The target is a leucine-rich repeat domain-containing protein from Bacteroides.

Target sequence: METIVDKHGVEYDIKQKVLIKASPELREEYIIHQNTEIIHPFAFMDCKKIESIVLPDKLQYIGTGSFLGCSALKHIDIPDSVLQISSNTFSGCI

Starting antibody Fv, with heavy (HC) and light (LC) chains each numbered sequentially: VH: EVQLVESGGGLVQPGGSLRLSCAASGFTIRLYFMHWVRQSPGKGLEWVARILALASDTRYADSVKGRFTISADTSKNTAYLQMNSLRAEDTAIYYCSRSDLRREFVLAYWGQGTLVTVSS VL: DIQMTQSPILLSASVGDRVTITCRASQDIGNNLAWYQQRTNGSPRLLIYSASNRESGVPSRFSGSRSGTDFTLTISSLQPEDIADYYCQQSSTDQITFGAGTKVEIK

A model of the two together, with the target as the first chain:
Amino acid sequence: METIVDKHGVEYDIKQKVLIKASPELREEYIIHQNTEIIHPFAFMDCKKIESIVLPDKLQYIGTGSFLGCSALKHIDIPDSVLQISSNTFSGCI
Amino acid sequence: EVQLVESGGGLVQPGGSLRLSCAASGFTIRLYFMHWVRQSPGKGLEWVARILALASDTRYADSVKGRFTISADTSKNTAYLQMNSLRAEDTAIYYCSRSDLRREFVLAYWGQGTLVTVSS
Amino acid sequence: DIQMTQSPILLSASVGDRVTITCRASQDIGNNLAWYQQRTNGSPRLLIYSASNRESGVPSRFSGSRSGTDFTLTISSLQPEDIADYYCQQSSTDQITFGAGTKVEIK
């Protein structure tokens, strides 16, 4: 398995189209790579400084606890392409 | 090819301890939910615990909470179940299993199991 | 916890028969139900996920369906190799629970 880390410290598997893990230092706004289909379980766990995350229109699955503890997250629009959101995805979001 | 191989089962007295291992190959356990499921004549299939090593996230069945600890060593690609304060009702075949990313709680892959017998 | 009530406990049928196993969830779980087969001395094998999706490599005679909180596994024409125990499992939550199982035998 080969992963790539972007300039903001966000880890991706481009072949499988997965956002694996975000850096807890993310802040303000982050735009997820446009071809991403899966947000891994707990991917943005405890990203306490992020205020906005832009989900791609090809996103199909949001894993368990993906935004757990995103205490600064103000709003997130779930695109129509999402087929399944796992339980507890937003636990701990304000 | 995904493979899971359990080991470490055996005979132990009540109050004793055992450590089970699940050696994984064909994938990186860091990225997947790994589960322990046990099977006994009296209770059938019973989920025991899960771990996601990437997030250090663990969950346990109430029947084992406080006595069992699930862990993973990603450098060895191996999951573990530390079982303490064992009771007769813990006697079972213990299976290791893996979920897929889009089916987090569907147990798509299973090992062959390892027998734990808790008896005086 | 979500309880899964599975019936019958024992099912005896002839080769070629259509057999049906049912599982009822104690609450709404949507389509989040899986079916497993376990042959004697074998490990469980995933047959059906998401109530009706057949896992790769599973014969087409196996199918699953849902009506509300009632779920059905159907074997359209029972074969000798289908002698096994069958289990349902809710996949809606991470507190995974199984039905008690159904033993299928040839009479």
């Amino acid at each position: 398995m080969e992963t790539i880390v972007d300039k903001h410290g966000v880890e991706y598997d481009i072949k499988q189209k997965v956002l694996i893990k975000a850096s807890p230092e993310l802040r303000e706004e982050y735009i997820i790579h446009q071809n991403t289909e899966i947000i891994h379980p707990f991917a943005f766990m405890d990203c306490k400084k992020i205020e906005s995350i832009v989900l791609p229109d090809k996103l199909q699955y949001i894993g368990t606890g993906s935004f757990l503890g995103c205490s600064a997250l103000k709003h997130i629009d779930i695109p129509d392409s999402v087929l399944q959101i796992s339980s507890n995805t937003f636990s701990g979001c304000i | 090819e995904v493979q899971l191989v359990e080991s470490g089962g055996g005979l132990v007295q009540p109050g004793g301890s055992l450590r089970l291992s699940c050696a994984a190959s064909g994938f990186t356990i860091r990225l997947y939910f790994m589960h322990w499921v046990r099977q006994s004549p009296g209770k059938g299939l019973e989920w025991v615990a899960r771990i996601l090593a990437l997030a250090s996230d663990t969950r346990y069945a109430d029947s084992v909470k406080g006595r069992f600890t699930i862990s993973a060593d990603t450098s060895k690609n191996t999951a573990y179940l530390q079982m303490n304060s064992l009771r007769a009702e813990d006697t079972a075949i213990y299976y290791c299993s893996r979920s897929d990313l889009r089916r987090e709680f569907v147990l798509a892959y299973w090992g062959q199991g390892t027998l734990v017998t808790v008896s005086s | 916890d979500i309880q899964m009530t599975q019936s019958p406990i024992l099912l005896s049928a002839s080769v070629g028969d259509r057999v049906t196993i049912t599982c009822r969830a104690s609450q709404d779980i949507g389509n989040n139900l899986a079916w497993y087969q376990q042959r004697t001395n074998g490990s469980p094998r995933l047959l059906i996920y998401s109530a009706s999706n057949r896992e790769s490599g599973v014969p087409s005679r196996f199918s699953g369906s849902r009506s509300g909180t009632d779920f059905t596994l159907t074997i359209s024409s029972l074969q000798p190799e289908d002698i096994a125990d069958y289990y349902c499992q809710q996949s809606s939550t991470d507190q995974i629970t199984f039905g008690a199982g159904t033993k299928v035998e040839i009479k």

All structures and outcomes are computed rather than measured, so every statement about binding is a prediction from a modelled interface.

The first step combines HC A55S and HC E104G. HC A55, in CDR-H2, rests on target F42, while HC E104, in CDR-H3, lies against target P41, G63 and T64 and hydrogen-bonds to T64 and S86. The modelled interface deteriorates sharply, and the antibody cannot be placed reliably. Losing the glutamate's hydrogen bonds is a plausible cause, although the two edits are not separated.

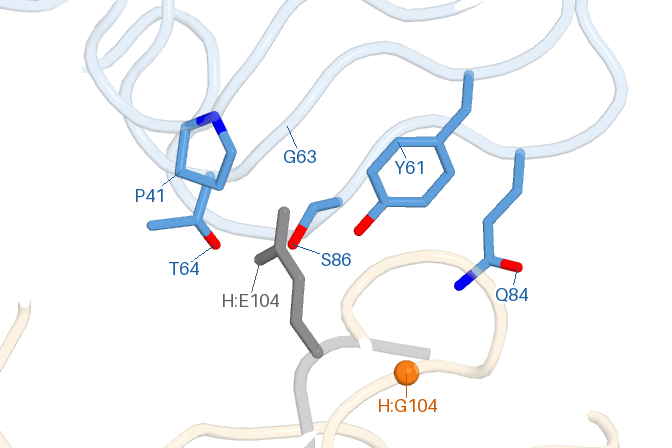
HC E104G, overlaid on the earlier pose near target P41, T64 and S86, with the old side chain gray, the new residue orange and the target's residues blue. These views use one predicted model apiece and draw its polar contacts as dashes; the text goes by what most predictions agree on, which may be fewer bonds.

HC R102M replaces a CDR-H3 arginine that forms a salt bridge with target E37, packs against I38 and hydrogen-bonds to Q60. The edit is predicted to be neutral and is not kept. Methionine lies against target I38 and Y61, so nonpolar contact may compensate for the lost polar bonds.

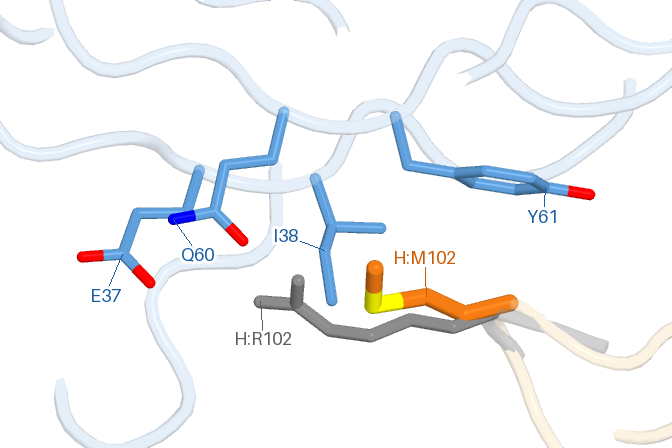
HC R102M beside target E37, I38, Q60 and Y61.

The next step pairs HC D57L, at a CDR-H2 residue touching target F42, with HC L101F, at a CDR-H3 residue touching target H40. The pair comes out far behind in the prediction. No dependable pose emerges to show which edit is responsible.

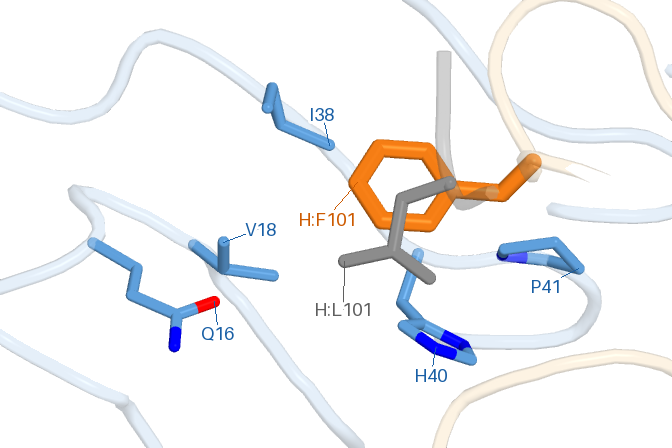
HC L101F among target Q16, V18, I38 and H40.

HC L101W enlarges the same leucine beside target H40. The modelled interface holds level, and the working design keeps leucine. Tryptophan reaches target Q16, V18, I38 and H40 and hydrogen-bonds to H40, while HC L31 gains target I20. These added contacts bring no clear predicted benefit.

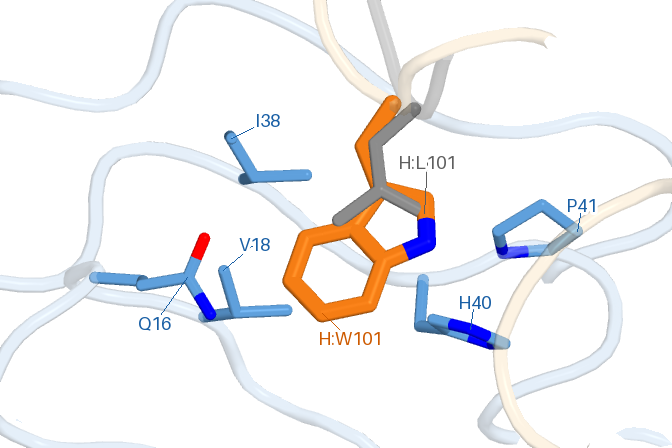
HC L101W among target Q16, V18, I38 and H40.

HC R102L and HC F105Y alter the arginine engaging target E37, I38 and Q60 and a CDR-H3 phenylalanine that grazes target T64 and S87. Together they are predicted to be strongly deleterious, leaving the binding mode uncertain. Since methionine is tolerated at HC 102, lost charge alone seems an insufficient explanation; leucine's branched shape or the new hydroxyl may contribute.

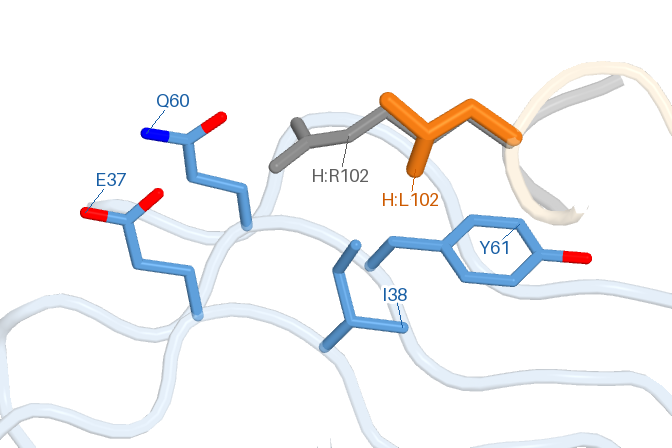
HC R102L near target E37, I38, Q60 and Y61.

HC L101G removes the side chain resting on target H40, again alongside HC F105Y near target T64 and S87. This variant falls far behind in the prediction, with no settled pose. Glycine may loosen CDR-H3, but the tyrosine shared with the previous step is also a suspect.

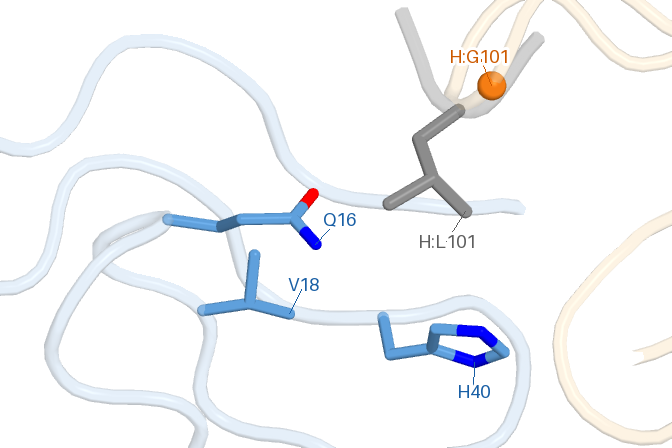
HC L101G, overlaid on the earlier pose, with target Q16, V18 and H40.

HC L54S changes a CDR-H2 leucine that brushes target I20 and H40, and the accompanying HC D100G changes a CDR-H3 aspartate without persistent target contact. The combination is predicted to be neutral and is set aside. Serine only skims target H40, and glycine makes no lasting contact. HC L31 gains target I20 while HC L52 and HC L101 lose their packing against H40, shifts that may offset one another.

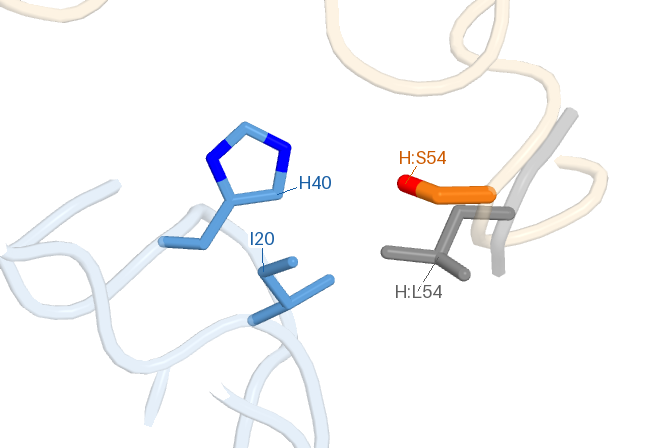
HC L54S beside target I20 and H40.

HC Y32M, at a CDR-H1 tyrosine lightly touching target M1 and Q16, is tried with HC D57N, next to target F42. The modelled interface is about as good as before, and neither edit is adopted here. Asparagine preserves the F42 contact, while methionine has no stable partner, apparently at little net cost.

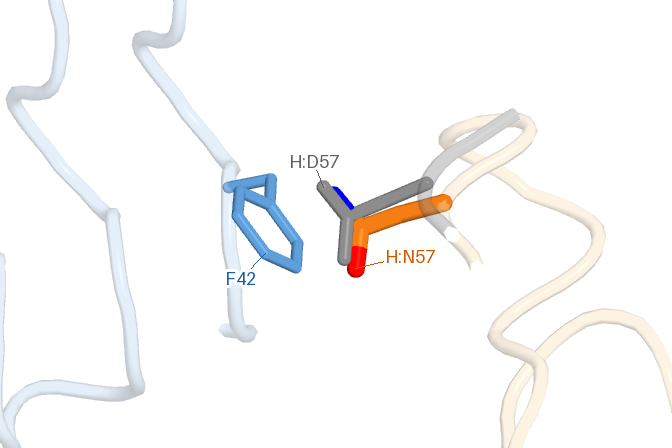
HC D57N next to target F42.

HC L101A shortens the leucine against target H40, and LC S92N replaces a CDR-L3 serine in marginal contact with target S87. The modelled interface deteriorates greatly, and its geometry becomes unreliable. As with glycine, a small residue at HC 101 may support the loop poorly, though the LC edit could also matter.

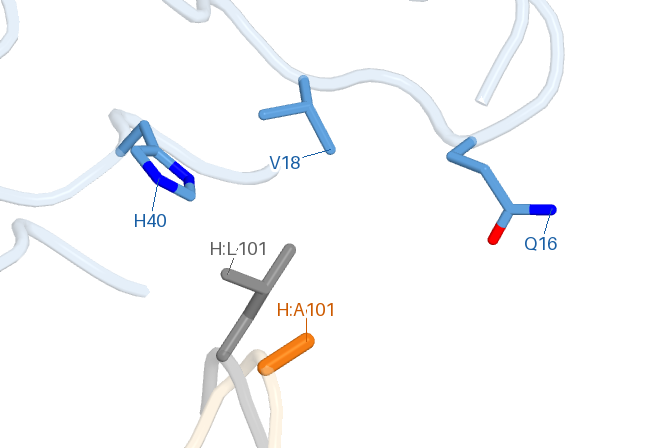
HC L101A near target Q16, V18 and H40.

HC R30Y replaces the CDR-H1 arginine salt-bridged to target E11, while HC L54S again shortens the leucine brushing target I20 and H40. The modelled interface improves greatly, and both edits enter the working design. Tyrosine hydrogen-bonds to target E11 and packs against M1, E11 and I20; serine lightly touches I20, K21 and H40. HC T28 gains target M1 and HC L31 gains target D13 and I20, although HC L101 loses H40. Tyrosine plausibly suits this mixed patch by offering a ring to nonpolar residues and a hydroxyl to the carboxylate. It is not tested alone, however, so the gain belongs to the pair.

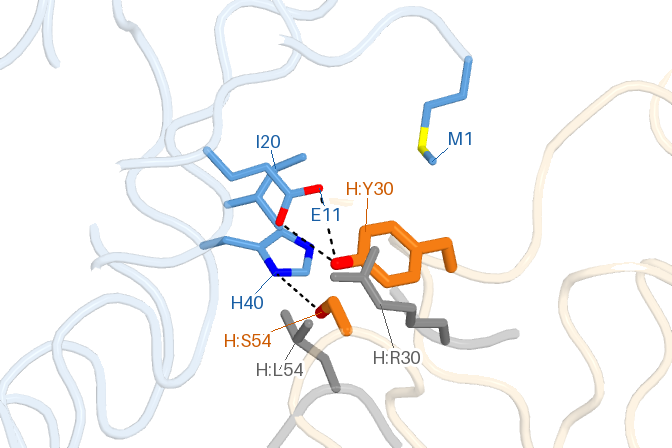
HC R30Y and HC L54S with target M1, E11, I20 and H40.

On this background, HC L31A and HC F33M alter CDR-H1. The leucine contacts target M1, D13, I20 and H40, and the phenylalanine covers P41 and F42. The pair is predicted to be strongly deleterious. Alanine retains only the backbone hydrogen bond to target H40, methionine retains only P41, and HC L52 loses F42. Reduced hydrophobic packing probably outweighs a new hydrogen bond from HC E104 to target T64.

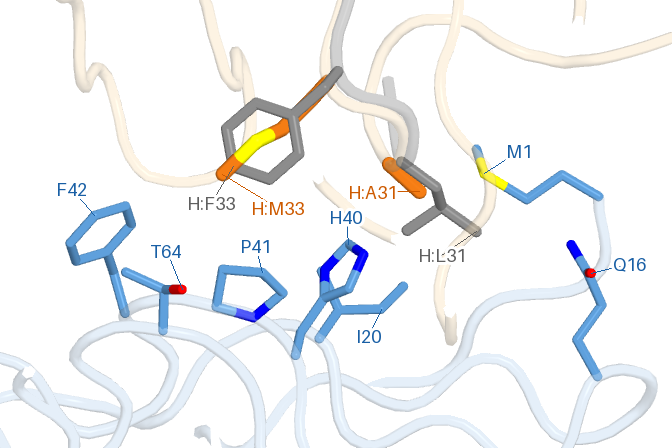
HC L31A and HC F33M with target M1, I20, H40, P41 and F42.

HC E104K reverses the charge of a residue now nestled against target P41, Y61, G63 and T64 and hydrogen-bonded to Y61, S86 and the T64 backbone. Lysine comes out far behind in the prediction, without a credible pose. The site appears to need hydrogen-bond acceptors, which neither lysine nor the earlier glycine supplies through a side chain.

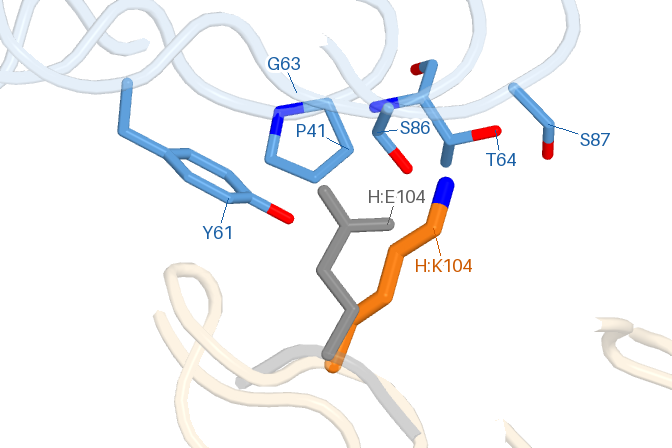
HC E104K, overlaid on the earlier pose, near target Y61, T64 and S86.

HC L101F is next made alone, at a leucine that now rests on target I38. The modelled interface deteriorates. Phenylalanine touches target Q16, V18, I38 and H40, but HC Y30 loses target I20. Given the earlier neutral tryptophan, the cost may reflect disturbed CDR-H1 packing more than bulk itself.

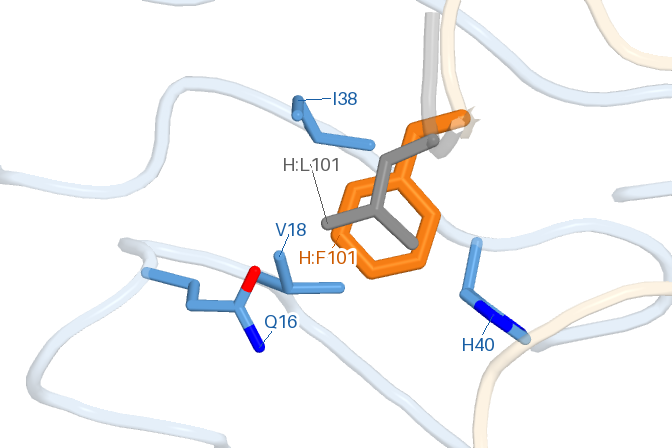
HC L101F beside target Q16, V18, I38 and H40.

HC Y32V and HC R102W replace a tyrosine now hydrogen-bonded to target Q16 and the arginine engaging target E37, I38 and Q60. The prediction puts this variant far behind and gives it no trustworthy placement. Lost polar bonds in both loops, or crowding by the indole, could be responsible.

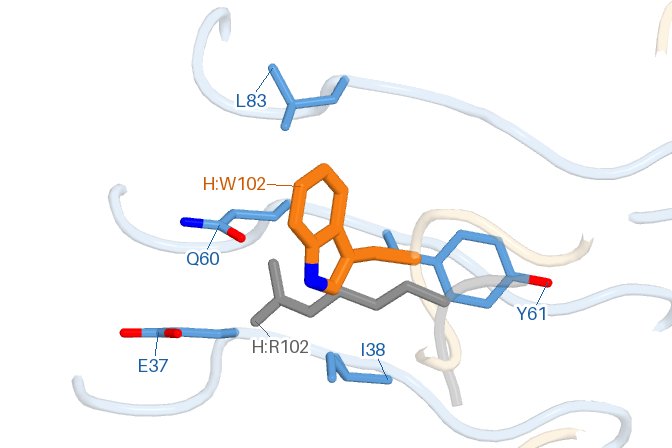
HC R102W near target E37, I38, Q60 and Y61.

HC L31Y puts an aromatic ring where leucine meets target M1, D13, I20 and H40. The edit is predicted to be deleterious. Tyrosine keeps target M1, I20 and the backbone bond to H40, and adds a hydrogen bond to E11. However, HC Y30 loses its own bond to E11, and both it and HC T28 lose M1, suggesting that the adjacent tyrosines compete for one patch.

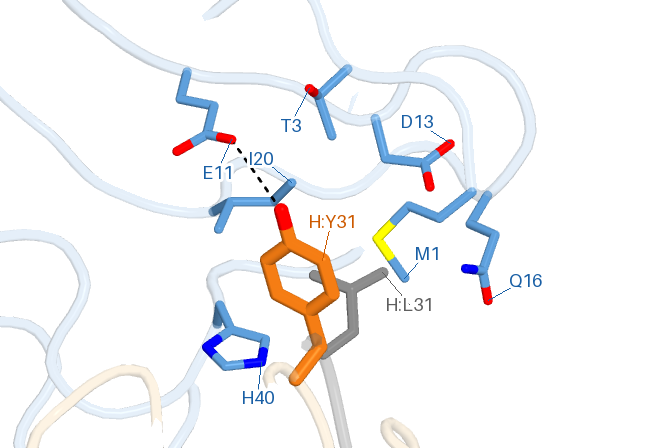
HC L31Y among target M1, E11, D13, I20 and H40.

HC D57N, now alone, neutralizes the aspartate lying against target F42. It is predicted to be beneficial and joins the working design. Asparagine touches the same residue, so the contacts do not explain the gain. An uncharged amide may be easier to bury beside an aromatic ring, an advantage perhaps masked earlier by HC Y32M or the different background.

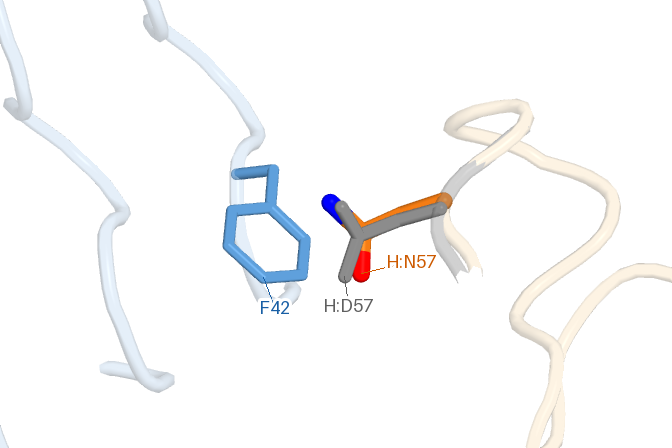
HC D57N beside target F42.

HC R102S shortens the arginine that reaches target E37, I38 and Q60. It comes out behind in the prediction and is discarded. Serine gives up those partners and touches only target Y61. Unlike methionine, it is probably too short to compensate by packing against I38.

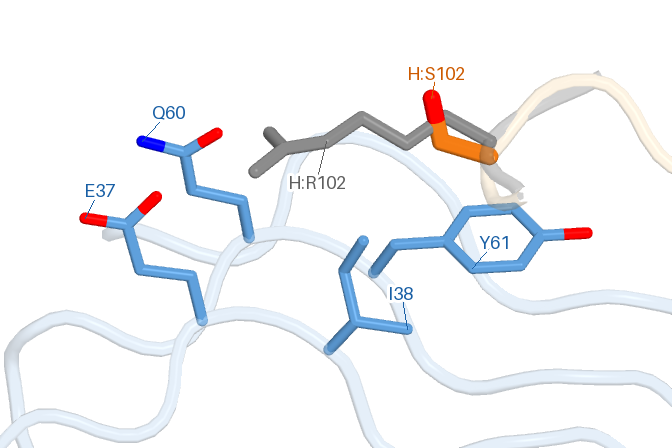
HC R102S with target E37, I38, Q60 and Y61.

The best design overall carries HC R30Y, HC L54S and HC D57N. It comes out far ahead of the start in the prediction, and its interface is modelled with moderate confidence.

Final sequence: VH: EVQLVESGGGLVQPGGSLRLSCAASGFTIYLYFMHWVRQSPGKGLEWVARILASASNTRYADSVKGRFTISADTSKNTAYLQMNSLRAEDTAIYYCSRSDLRREFVLAYWGQGTLVTVSS VL: DIQMTQSPILLSASVGDRVTITCRASQDIGNNLAWYQQRTNGSPRLLIYSASNRESGVPSRFSGSRSGTDFTLTISSLQPEDIADYYCQQSSTDQITFGAGTKVEIK

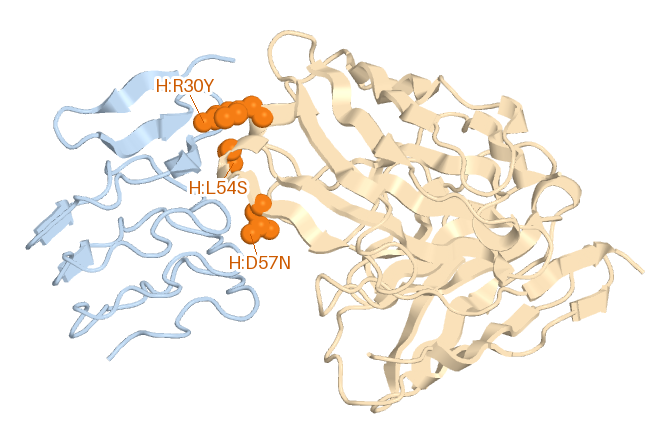
The final complex, with the target pale blue, the binder pale orange and the side chains that differ from the start as orange spheres.

The predictions favor an interface carried by the three HC loops. In CDR-H1, they favor tyrosine at HC 30, introduced together with serine at HC 54, and leucine at HC 31, covering target M1, E11, D13 and I20, while HC Y32 bonds to target Q16. Around target P41 and F42, the preferred design keeps hydrophobic HC F33 and HC L52 and places a neutral amide at HC 57. In CDR-H3, the predictions favor glutamate at HC 104, accepting hydrogen bonds from target Y61, T64 and S86, and a long, flexible arginine or methionine at HC 102, reaching target I38. No replacement tried improves on leucine at HC 101. The changes to avoid, on these predictions, are charge reversal at HC 104, serine at HC 102, joint trimming of HC 31 and HC 33, and aromatic residues that gain contacts at the expense of HC Y30.